# Recognising a ribonuclease P protein with a 94-residue minibinder

The site on the ribonuclease P protein component of Candidatus Babela massiliensis posed a mixed chemical problem. Its hydrophobic side chains lay among lysines and arginines, so a partner had to cover nonpolar surface while accommodating positive charge. All structures and binding outcomes described here were computed predictions, and none was measured experimentally.

Target sequence: MMDVKSLNVEEQVEENVSQFMHKIASKISKFQLKEIKELFKKSHTIYKASECEVRVAPRKNSFGKILLVIPKKVGSAPKRNLIRRRIKSIFYQEKLYLLQYDFIILCRKDILKLSFDELKNLLNNLTKKLN

Starting binder sequence: ESWEEIADFFEDAQDMLDFWEEAFENNFPDFPPEYYSDGEPYEYDDDGNSYYYVEYDNGIFVYYLSDSDGDRLRLEIKIVDGEPRLIDWEFYEN

Computed backbone of the complex, before any changes:
């Protein structure tokens, strides 16, 4: 007896992917206090330089999350918002949320000197070593 | 004790304060909330997150941050020569 569900596979796959992407986009940088505590406790530094420090911890959820730390001394609010949007976009665009890690990125003043492509290359290069 | 590890991550207390202010601005609509009364927490979003602060004499402020799980973080801050200085902290699990 045929199931009353008649949606074709392509339509259902597209709907599922859209819902998954929306869920990721809304949650990749959202943390509870206990999550922040455990993230710092379990993390270790993989990169430390004049533009940023990056720490990673074993991924806790079904997707990787990123905790951005952008102190006011880095720049004005518009500049900090630009860096935040760039890093989130790269994390999403390069599918870094599929890695088995959660991330902490501490931004420093020199990160403003990087172009979008330089920042993307930086994040891709340091994550290649994680495999 | 895990919060001591967080404090060590930051270069100074101001960076730590900037982090928490930004985190709650990103997760809550206002910082600090102008319509809170001292000592009375108020929920700001549908996720159950909230915060408030209490101002004491001599430049001491205590911030209470609560999340939807009911866990709380207490930050005791003193203004010394016009600069905030974290003087104590405590995490409360619900």
């Amino acid at each position: 007896m045929m199931d009353v569900k008649s949606l074709n596979v392509e339509e259902q796959v597209e709907e599922n992917v859209s819902q998954f992407m929306h869920k990721i986009a809304s949650k990749i940088s959202k943390f509870q206090l206990k999550e922040i505590k455990e993230l710092f406790k379990k993390s270790h530094t993989i990169y430390k330089a004049s533009e940023c420090e990056v720490r990673v911890a074993p991924r806790k959820n079904s997707f990787g999350k990123i905790l951005l730390v952008i102190p006011k001394k880095v720049g004005s609010a518009p500049k900090r918002n630009l860096i935040r949007r760039r890093i989130k976009s790269i994390f999403y665009q390069e599918k870094l949320y599929l890695l088995q890690y959660d991330f902490i990125i501490l931004c420093r003043k020199d990160i403003l000197k990087l172009s979008f492509d330089e920042l993307k290359n930086l994040l891709n290069n340091l994550t290649k070593k994680l495999n | 004790e895990s919060w001591e590890e967080i404090a060590d991550f930051f270069e100074d207390a101001q960076d730590m304060l900037d982090f928490w202010e930004e985190a709650f601005e990103n997760n809550f609509p206002d910082f600090p909330p102008e319509y809170y009364s001292d000592g009375e927490p108020y929920e700001y979003d549908d996720d159950g997150n909230s915060y408030y602060y209490v101002e004491y004499d001599n430049g001491i402020f205590v911030y209470y941050l609560s999340d939807s799980d009911g866990d709380r973080l207490r930050l005791e801050i003193k203004i010394v020569d016009g600069e905030p200085r974290l003087i104590d902290w405590e995490f409360y699990e619900n």

Each variant was made from the template, the best design up to that point. All mutations were in the binder.

## 1. E22Q

Glu22, in the binder's second helix, formed a salt bridge with target Arg84. With glutamine in its place, the variant ranked worse and could not be placed reliably on the target. Because the amide preserved size and shape, the missing charge was the likely cause.

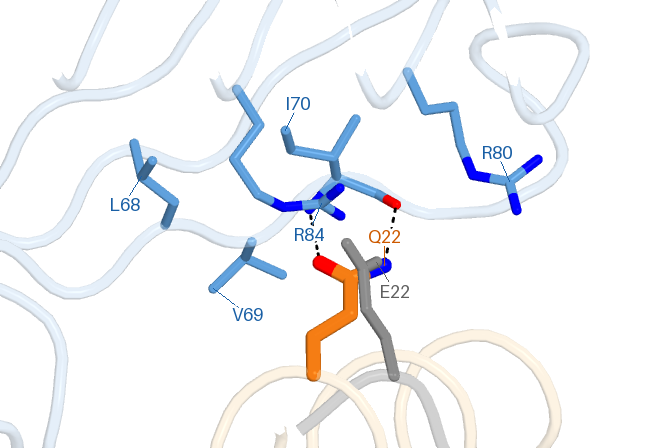
E22Q near target Leu68, Val69, Ile70, Arg80 and Arg84, with the old side chain gray, the new one orange and target residues blue. These views use one predicted model apiece and draw its polar contacts as dashes; some don't hold up in repeat predictions, and the text doesn't count them.

## 2. E21W/S68Y

Aromatic rings replaced Glu21, which paired with target Lys72, and loop residue Ser68, which hydrogen-bonded to target Gln32. The combination was predicted to be deleterious, and its binding mode was uncertain. Lost polar contacts or added bulk at either position could have been responsible.

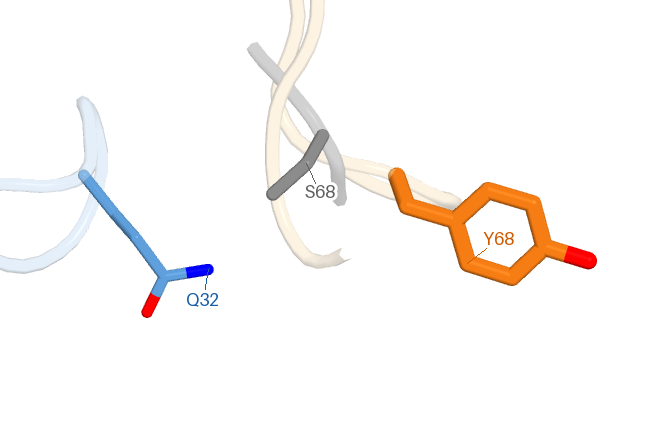
S68Y beside target Gln32.

## 3. F19E

Phe19, in the second helix, lay against target Ile36, Leu67 and Val69. The glutamate variant was expected to be a far weaker binder and had no dependable docking geometry. A carboxylate on this hydrophobic patch would probably shed water without finding a compensating partner.

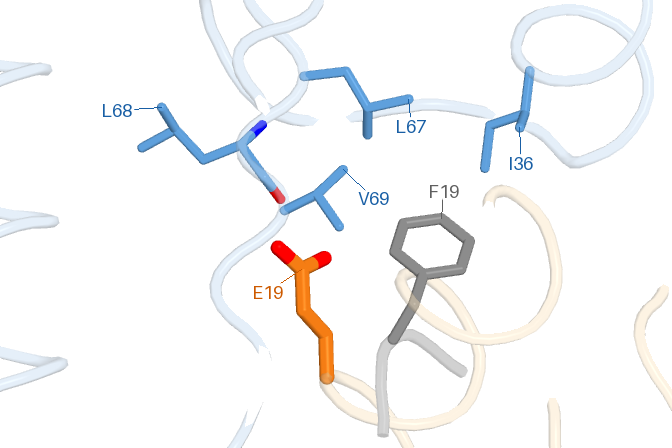
F19E superimposed on the template's pose, with target Ile36, Leu67, Leu68 and Val69.

## 4. E5A

Glu5, in the first helix, only grazed target Phe40 and Lys41. Shortening it to alanine was predicted to be harmful and left the complex poorly defined. Such faint contacts did not explain the result, although weaker long-range attraction to the basic target may have contributed.

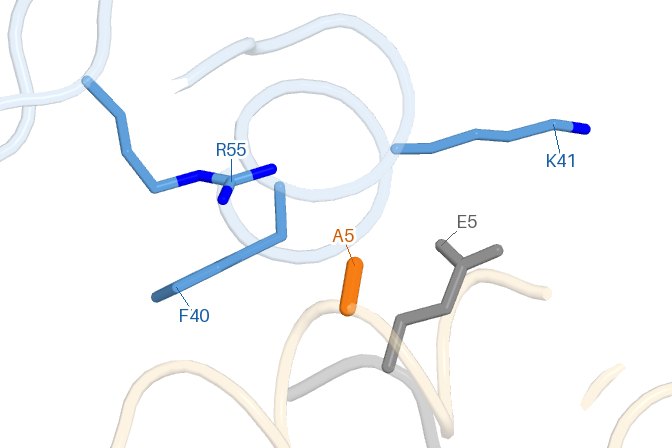
E5A near target Phe40, Lys41 and Arg55.

## 5. E21D/E93P

This variant shortened Glu21, the partner of target Lys72, and substituted proline for Glu93, a loop residue at the fringe of target Lys34 and Lys37. It ranked far worse, with no reliable placement. Aspartate may have lacked reach, while proline removed a charge and constrained the backbone, but the effects could not be separated.

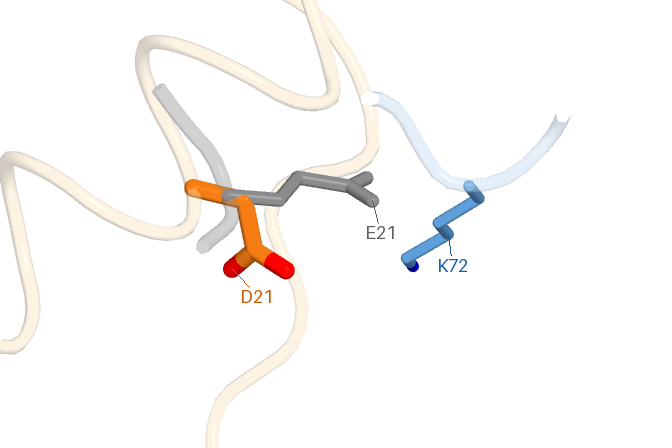
E21D beside target Lys72.

## 6. W3E/E5F

In the first helix, Trp3 rested against target Lys37, and Glu5 brushed target Phe40 and Lys41. Making the former acidic and the latter aromatic was expected to give a weaker binder, whose orientation remained uncertain. Losing the indole surface was a plausible cost, although replacing Glu5 alone had already been unfavorable.

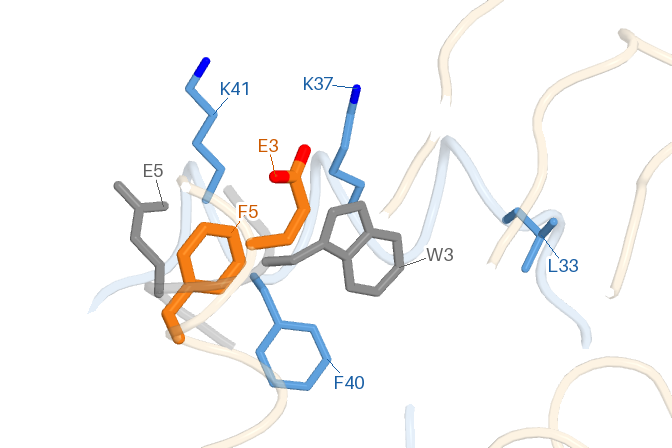
W3E/E5F with target Leu33, Lys37, Phe40 and Lys41.

## 7. F19M

Methionine replaced the Phe19 ring that contacted target Ile36, Leu67 and Val69. The modelled interface improved, and this variant became the template.

Met19 kept target Leu67 and Val69 and touched Phe40 instead of Ile36. Binder Phe9, Phe10 and Glu22 gained packing against target Glu53, Phe40 and Arg84, respectively. Binder Glu11 lost its salt bridge to target Lys73, and Asp18 its packing against target Lys72. A flexible, nonpolar chain probably let the surfaces settle together while preserving the hydrophobic character that glutamate had lacked.

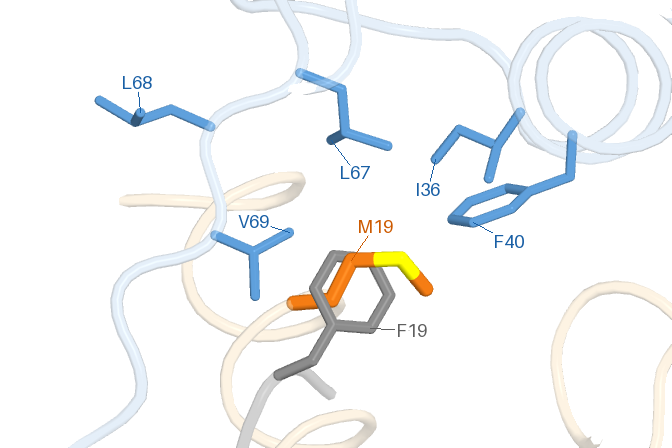
F19M among target Ile36, Phe40, Leu67, Leu68 and Val69.

## 8. E93I

In the new template, Glu93 formed a salt bridge with target Lys37. Isoleucine there was predicted to be strongly deleterious, and no trustworthy complex emerged. This single mutation suggested that an acid near the binder's C-terminus mattered despite its peripheral position.

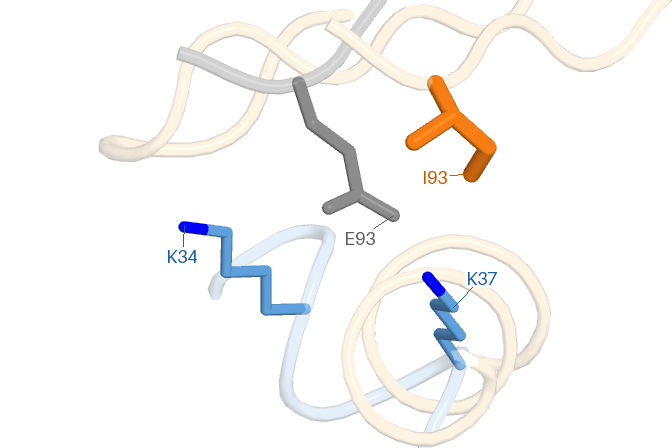
E93I overlaid on the template's pose, near target Lys34 and Lys37.

## 9. W20F/L65F

Trp20, in the second helix, contacted target Leu33 and Ile36, while Leu65, in the second strand, only skimmed that leucine. With phenylalanine at both positions, the variant ranked better, and both mutations were carried forward.

Phe20 retained both partners, and Phe65 remained marginal. Binder Trp3, Met19 and Glu22 gained contacts with target Leu33, Ile36 and Leu68, respectively, while Asp71 lost its packing against target Lys34. Repacking around the hydrophobic patch seemed the likely benefit, but neither mutation could be credited alone.

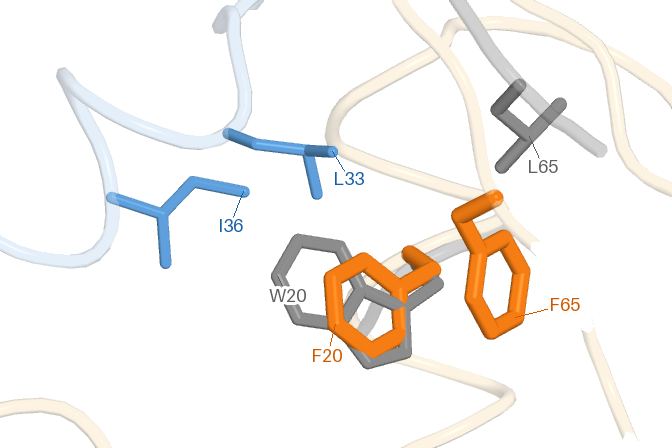
W20F/L65F with target Leu33 and Ile36.

## 10. I6V

Ile6, in the first helix, leaned against target Phe40. Trimming it to valine was predicted to be neutral, and the template kept isoleucine. Val6 held the same contact, suggesting that the extra carbon was dispensable. Elsewhere, binder Asp12 gained a salt bridge to target Lys73 and Asp67 a hydrogen bond to the target Lys34 backbone, while Phe20 lost touch with target Leu33.

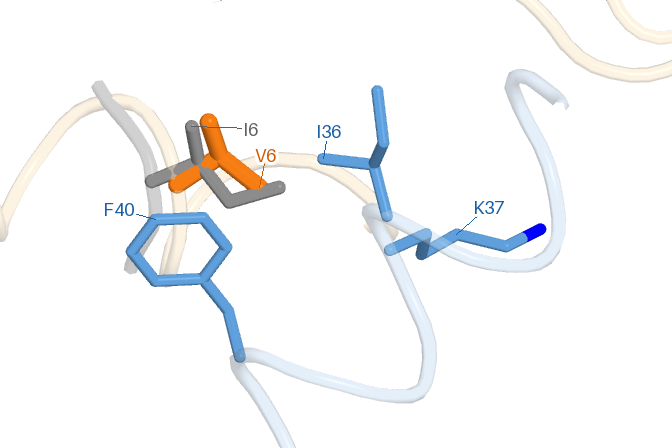
I6V near target Ile36, Lys37 and Phe40.

## 11. A23G

Ala23, in the second helix, shared a backbone hydrogen bond with target Phe31 and nestled against target Phe31 and Ile36. With glycine, the modelled interface deteriorated sharply. The hydrogen bond survived, but both packing contacts disappeared. The methyl group probably filled a small hollow, and glycine may also have loosened the helix.

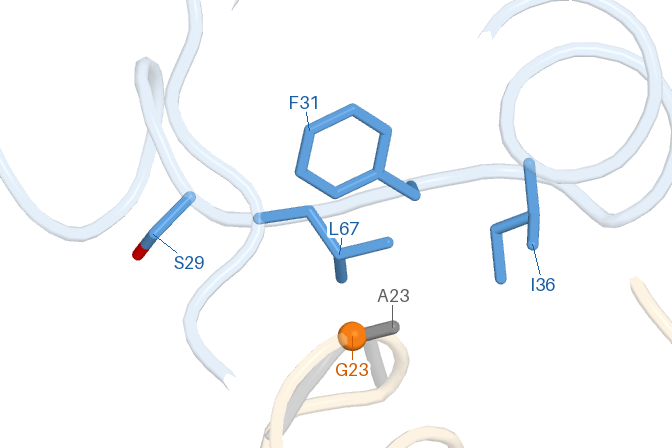
A23G with target Ser29, Phe31, Ile36 and Leu67.

## 12. E22Y

Glu22 now lay against target Leu68 and Arg84 and still paired with the arginine. The tyrosine variant ranked far worse and lacked a well-defined binding mode. Like glutamine, tyrosine could not supply the charge, and its ring may also have crowded the site.

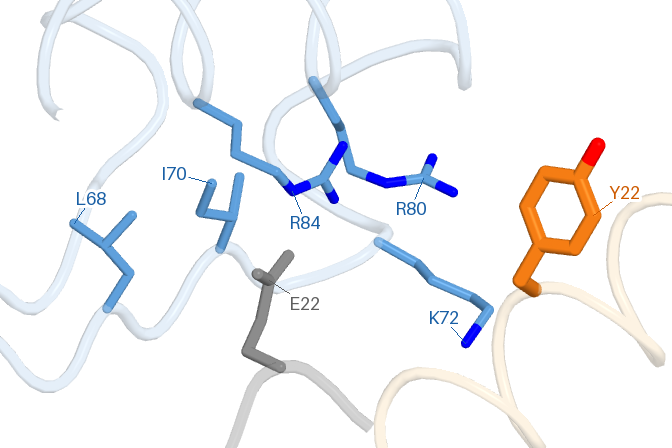
E22Y superimposed on the template's pose, with target Leu68, Ile70, Lys72, Arg80 and Arg84.

## 13. D18I

Asp18, in the second helix, touched target Pro71 and held target Lys72 through both a salt bridge and a hydrogen bond to its backbone. Mutation to isoleucine was predicted to be very harmful.

Ile18 merely rested against the lysine. Salt bridges from binder Asp15 and Glu21 to target Lys73 and Lys72 also vanished, as did the contact of Phe9 with target Glu53. The aspartate probably helped align this target loop with the neighbouring acids.

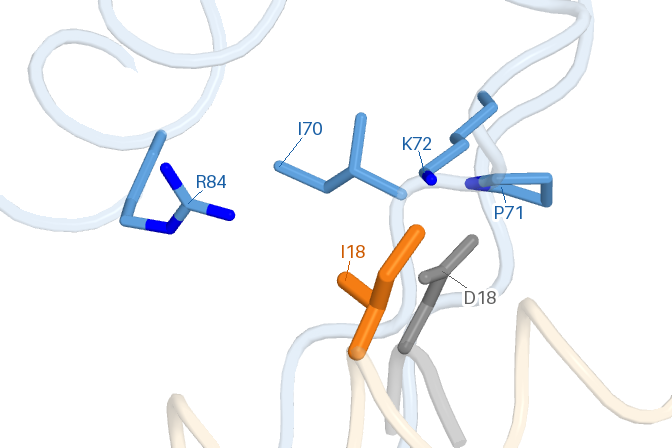
D18I beside target Ile70, Pro71, Lys72 and Arg84.

## 14. S50G/E93R

Two loop residues changed: Ser50, which had no persistent target contact, and Glu93, which in this template only brushed target Lys37. The variant was expected to be a much weaker binder and could not be docked with confidence. Arginine was plausibly repelled by the nearby target lysines, although a cost from the flexible glycine could not be excluded.

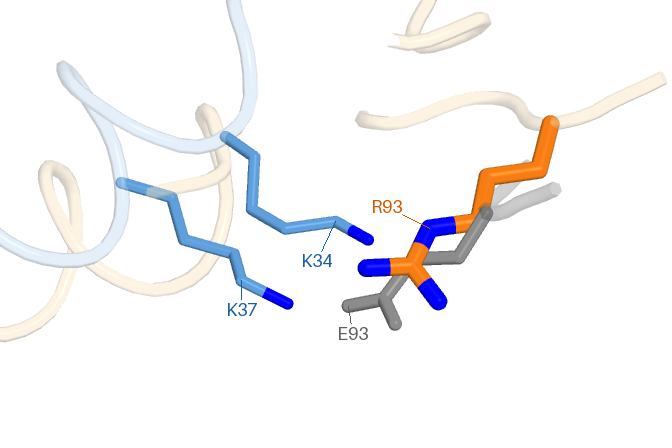
E93R overlaid on the template's pose, near target Lys34 and Lys37.

## 15. E5V/D15E

Glu5, by now without a stable target contact, became valine. Asp15, which touched target Pro71 and paired with target Lys73 from the second helix, was lengthened to glutamate. Together the mutations ranked far worse.

Val5 reached target Phe40, and Glu15 kept its partners while adding a salt bridge to target Arg108. Binder Glu11 and Asp12 also gained salt bridges, but Ala23 lost its packing against target Phe31. The mostly enriched contacts did not explain so large a decline, and neither mutation was tested alone.

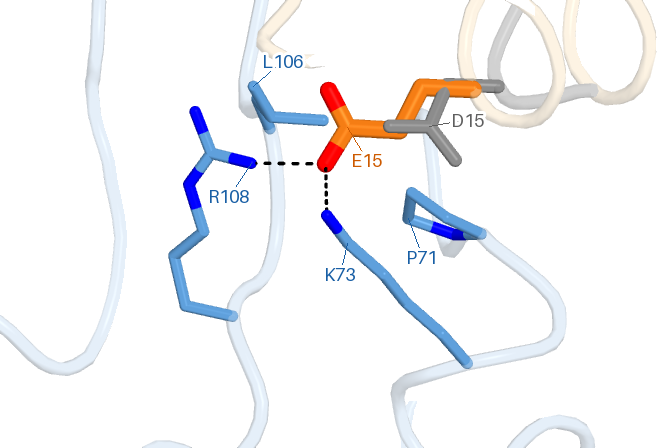
D15E with target Pro71, Lys73, Leu106 and Arg108.

## 16. L17I

Leu17, in the second helix, made no lasting contact with the target. Its isomer isoleucine was predicted to be beneficial and entered the template.

Ile17 likewise stayed clear of the target. However, binder Asp12 gained a salt bridge to target Lys73, and target Gln32 acquired a hydrogen bond with the binder's Ser68 backbone and a contact with binder Asp69. The effect was presumably indirect, perhaps through altered packing within the binder.

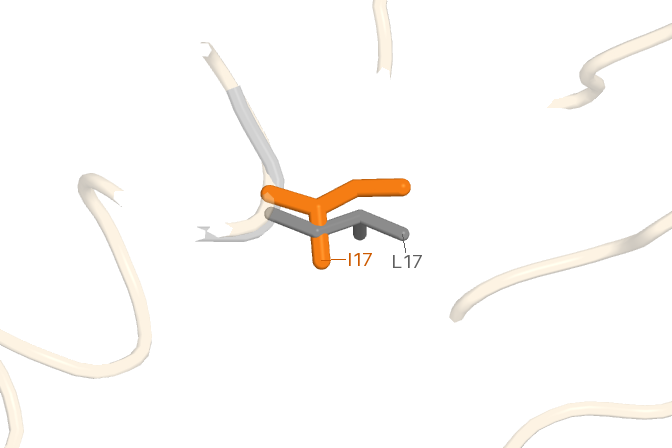
L17I, with no target residue near enough to be drawn.

## 17. S50Y

Loop residue Ser50 now lay just within reach of target Lys30 and Gln32. On its replacement by tyrosine, the modelled interface deteriorated greatly. Tyr50 found no stable target partner, and binder Trp3 and Glu22 lost contacts with target Ile36 and Ile70, respectively. The substitution may have disturbed the loop and shifted the binder's seating.

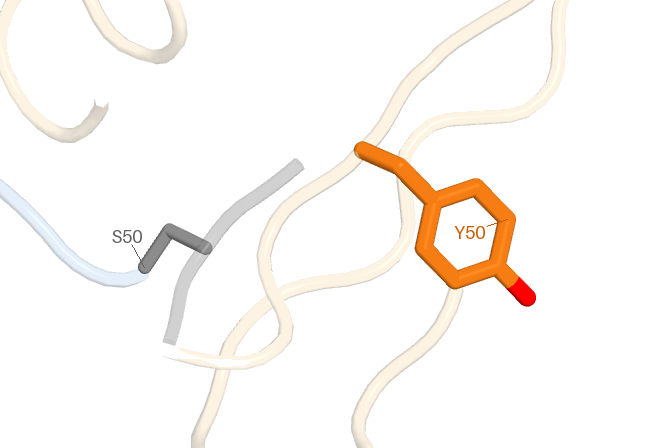
S50Y, with the template overlaid on the variant's pose and no target residue near enough to be drawn.

## The resulting design and the target's preferences

The best design, L17I/F19M/W20F/L65F, ranked far better than the starting binder and had a confidently predicted interface.

Final binder sequence: ESWEEIADFFEDAQDMIDMFEEAFENNFPDFPPEYYSDGEPYEYDDDGNSYYYVEYDNGIFVYYFSDSDGDRLRLEIKIVDGEPRLIDWEFYEN

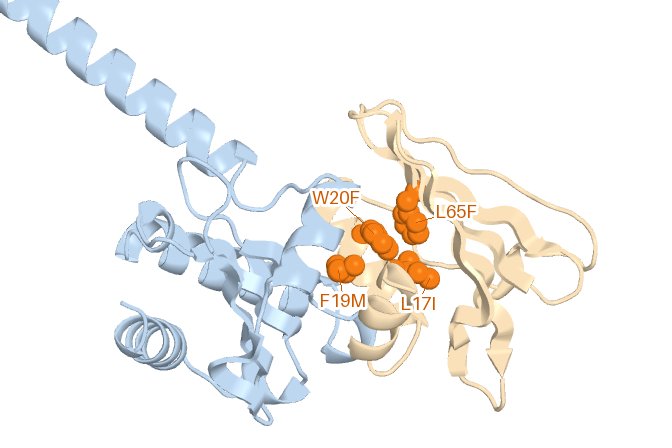
The final complex, with the target pale blue, the binder pale orange and side chains that differ from the start as orange spheres.

The predictions favored a nonpolar centre over target Leu33, Ile36, Phe40, Leu67 and Val69, supplied chiefly by binder Trp3, Ile6, Phe9, Phe10, Met19, Phe20 and Phe24. Position 19 preferred methionine to phenylalanine, position 6 accepted valine, and position 23 did much better with alanine than glycine. Phe20 and Phe65 were favored as a pair, and Ile17 helped without touching the target.

Around that centre, the predictions favored binder acids facing target bases: Asp18 at Lys72, Glu22 at Arg84 and Glu93 at Lys37. Binder Asp15 and Glu21 also formed salt bridges, although they were only mutated alongside other positions. The changes to avoid were placing charge on the hydrophobic patch, removing these acids, and introducing tyrosine at position 50. Even lightly engaged residues such as binder Glu5 could matter, and additional contacts did not guarantee stronger predicted binding.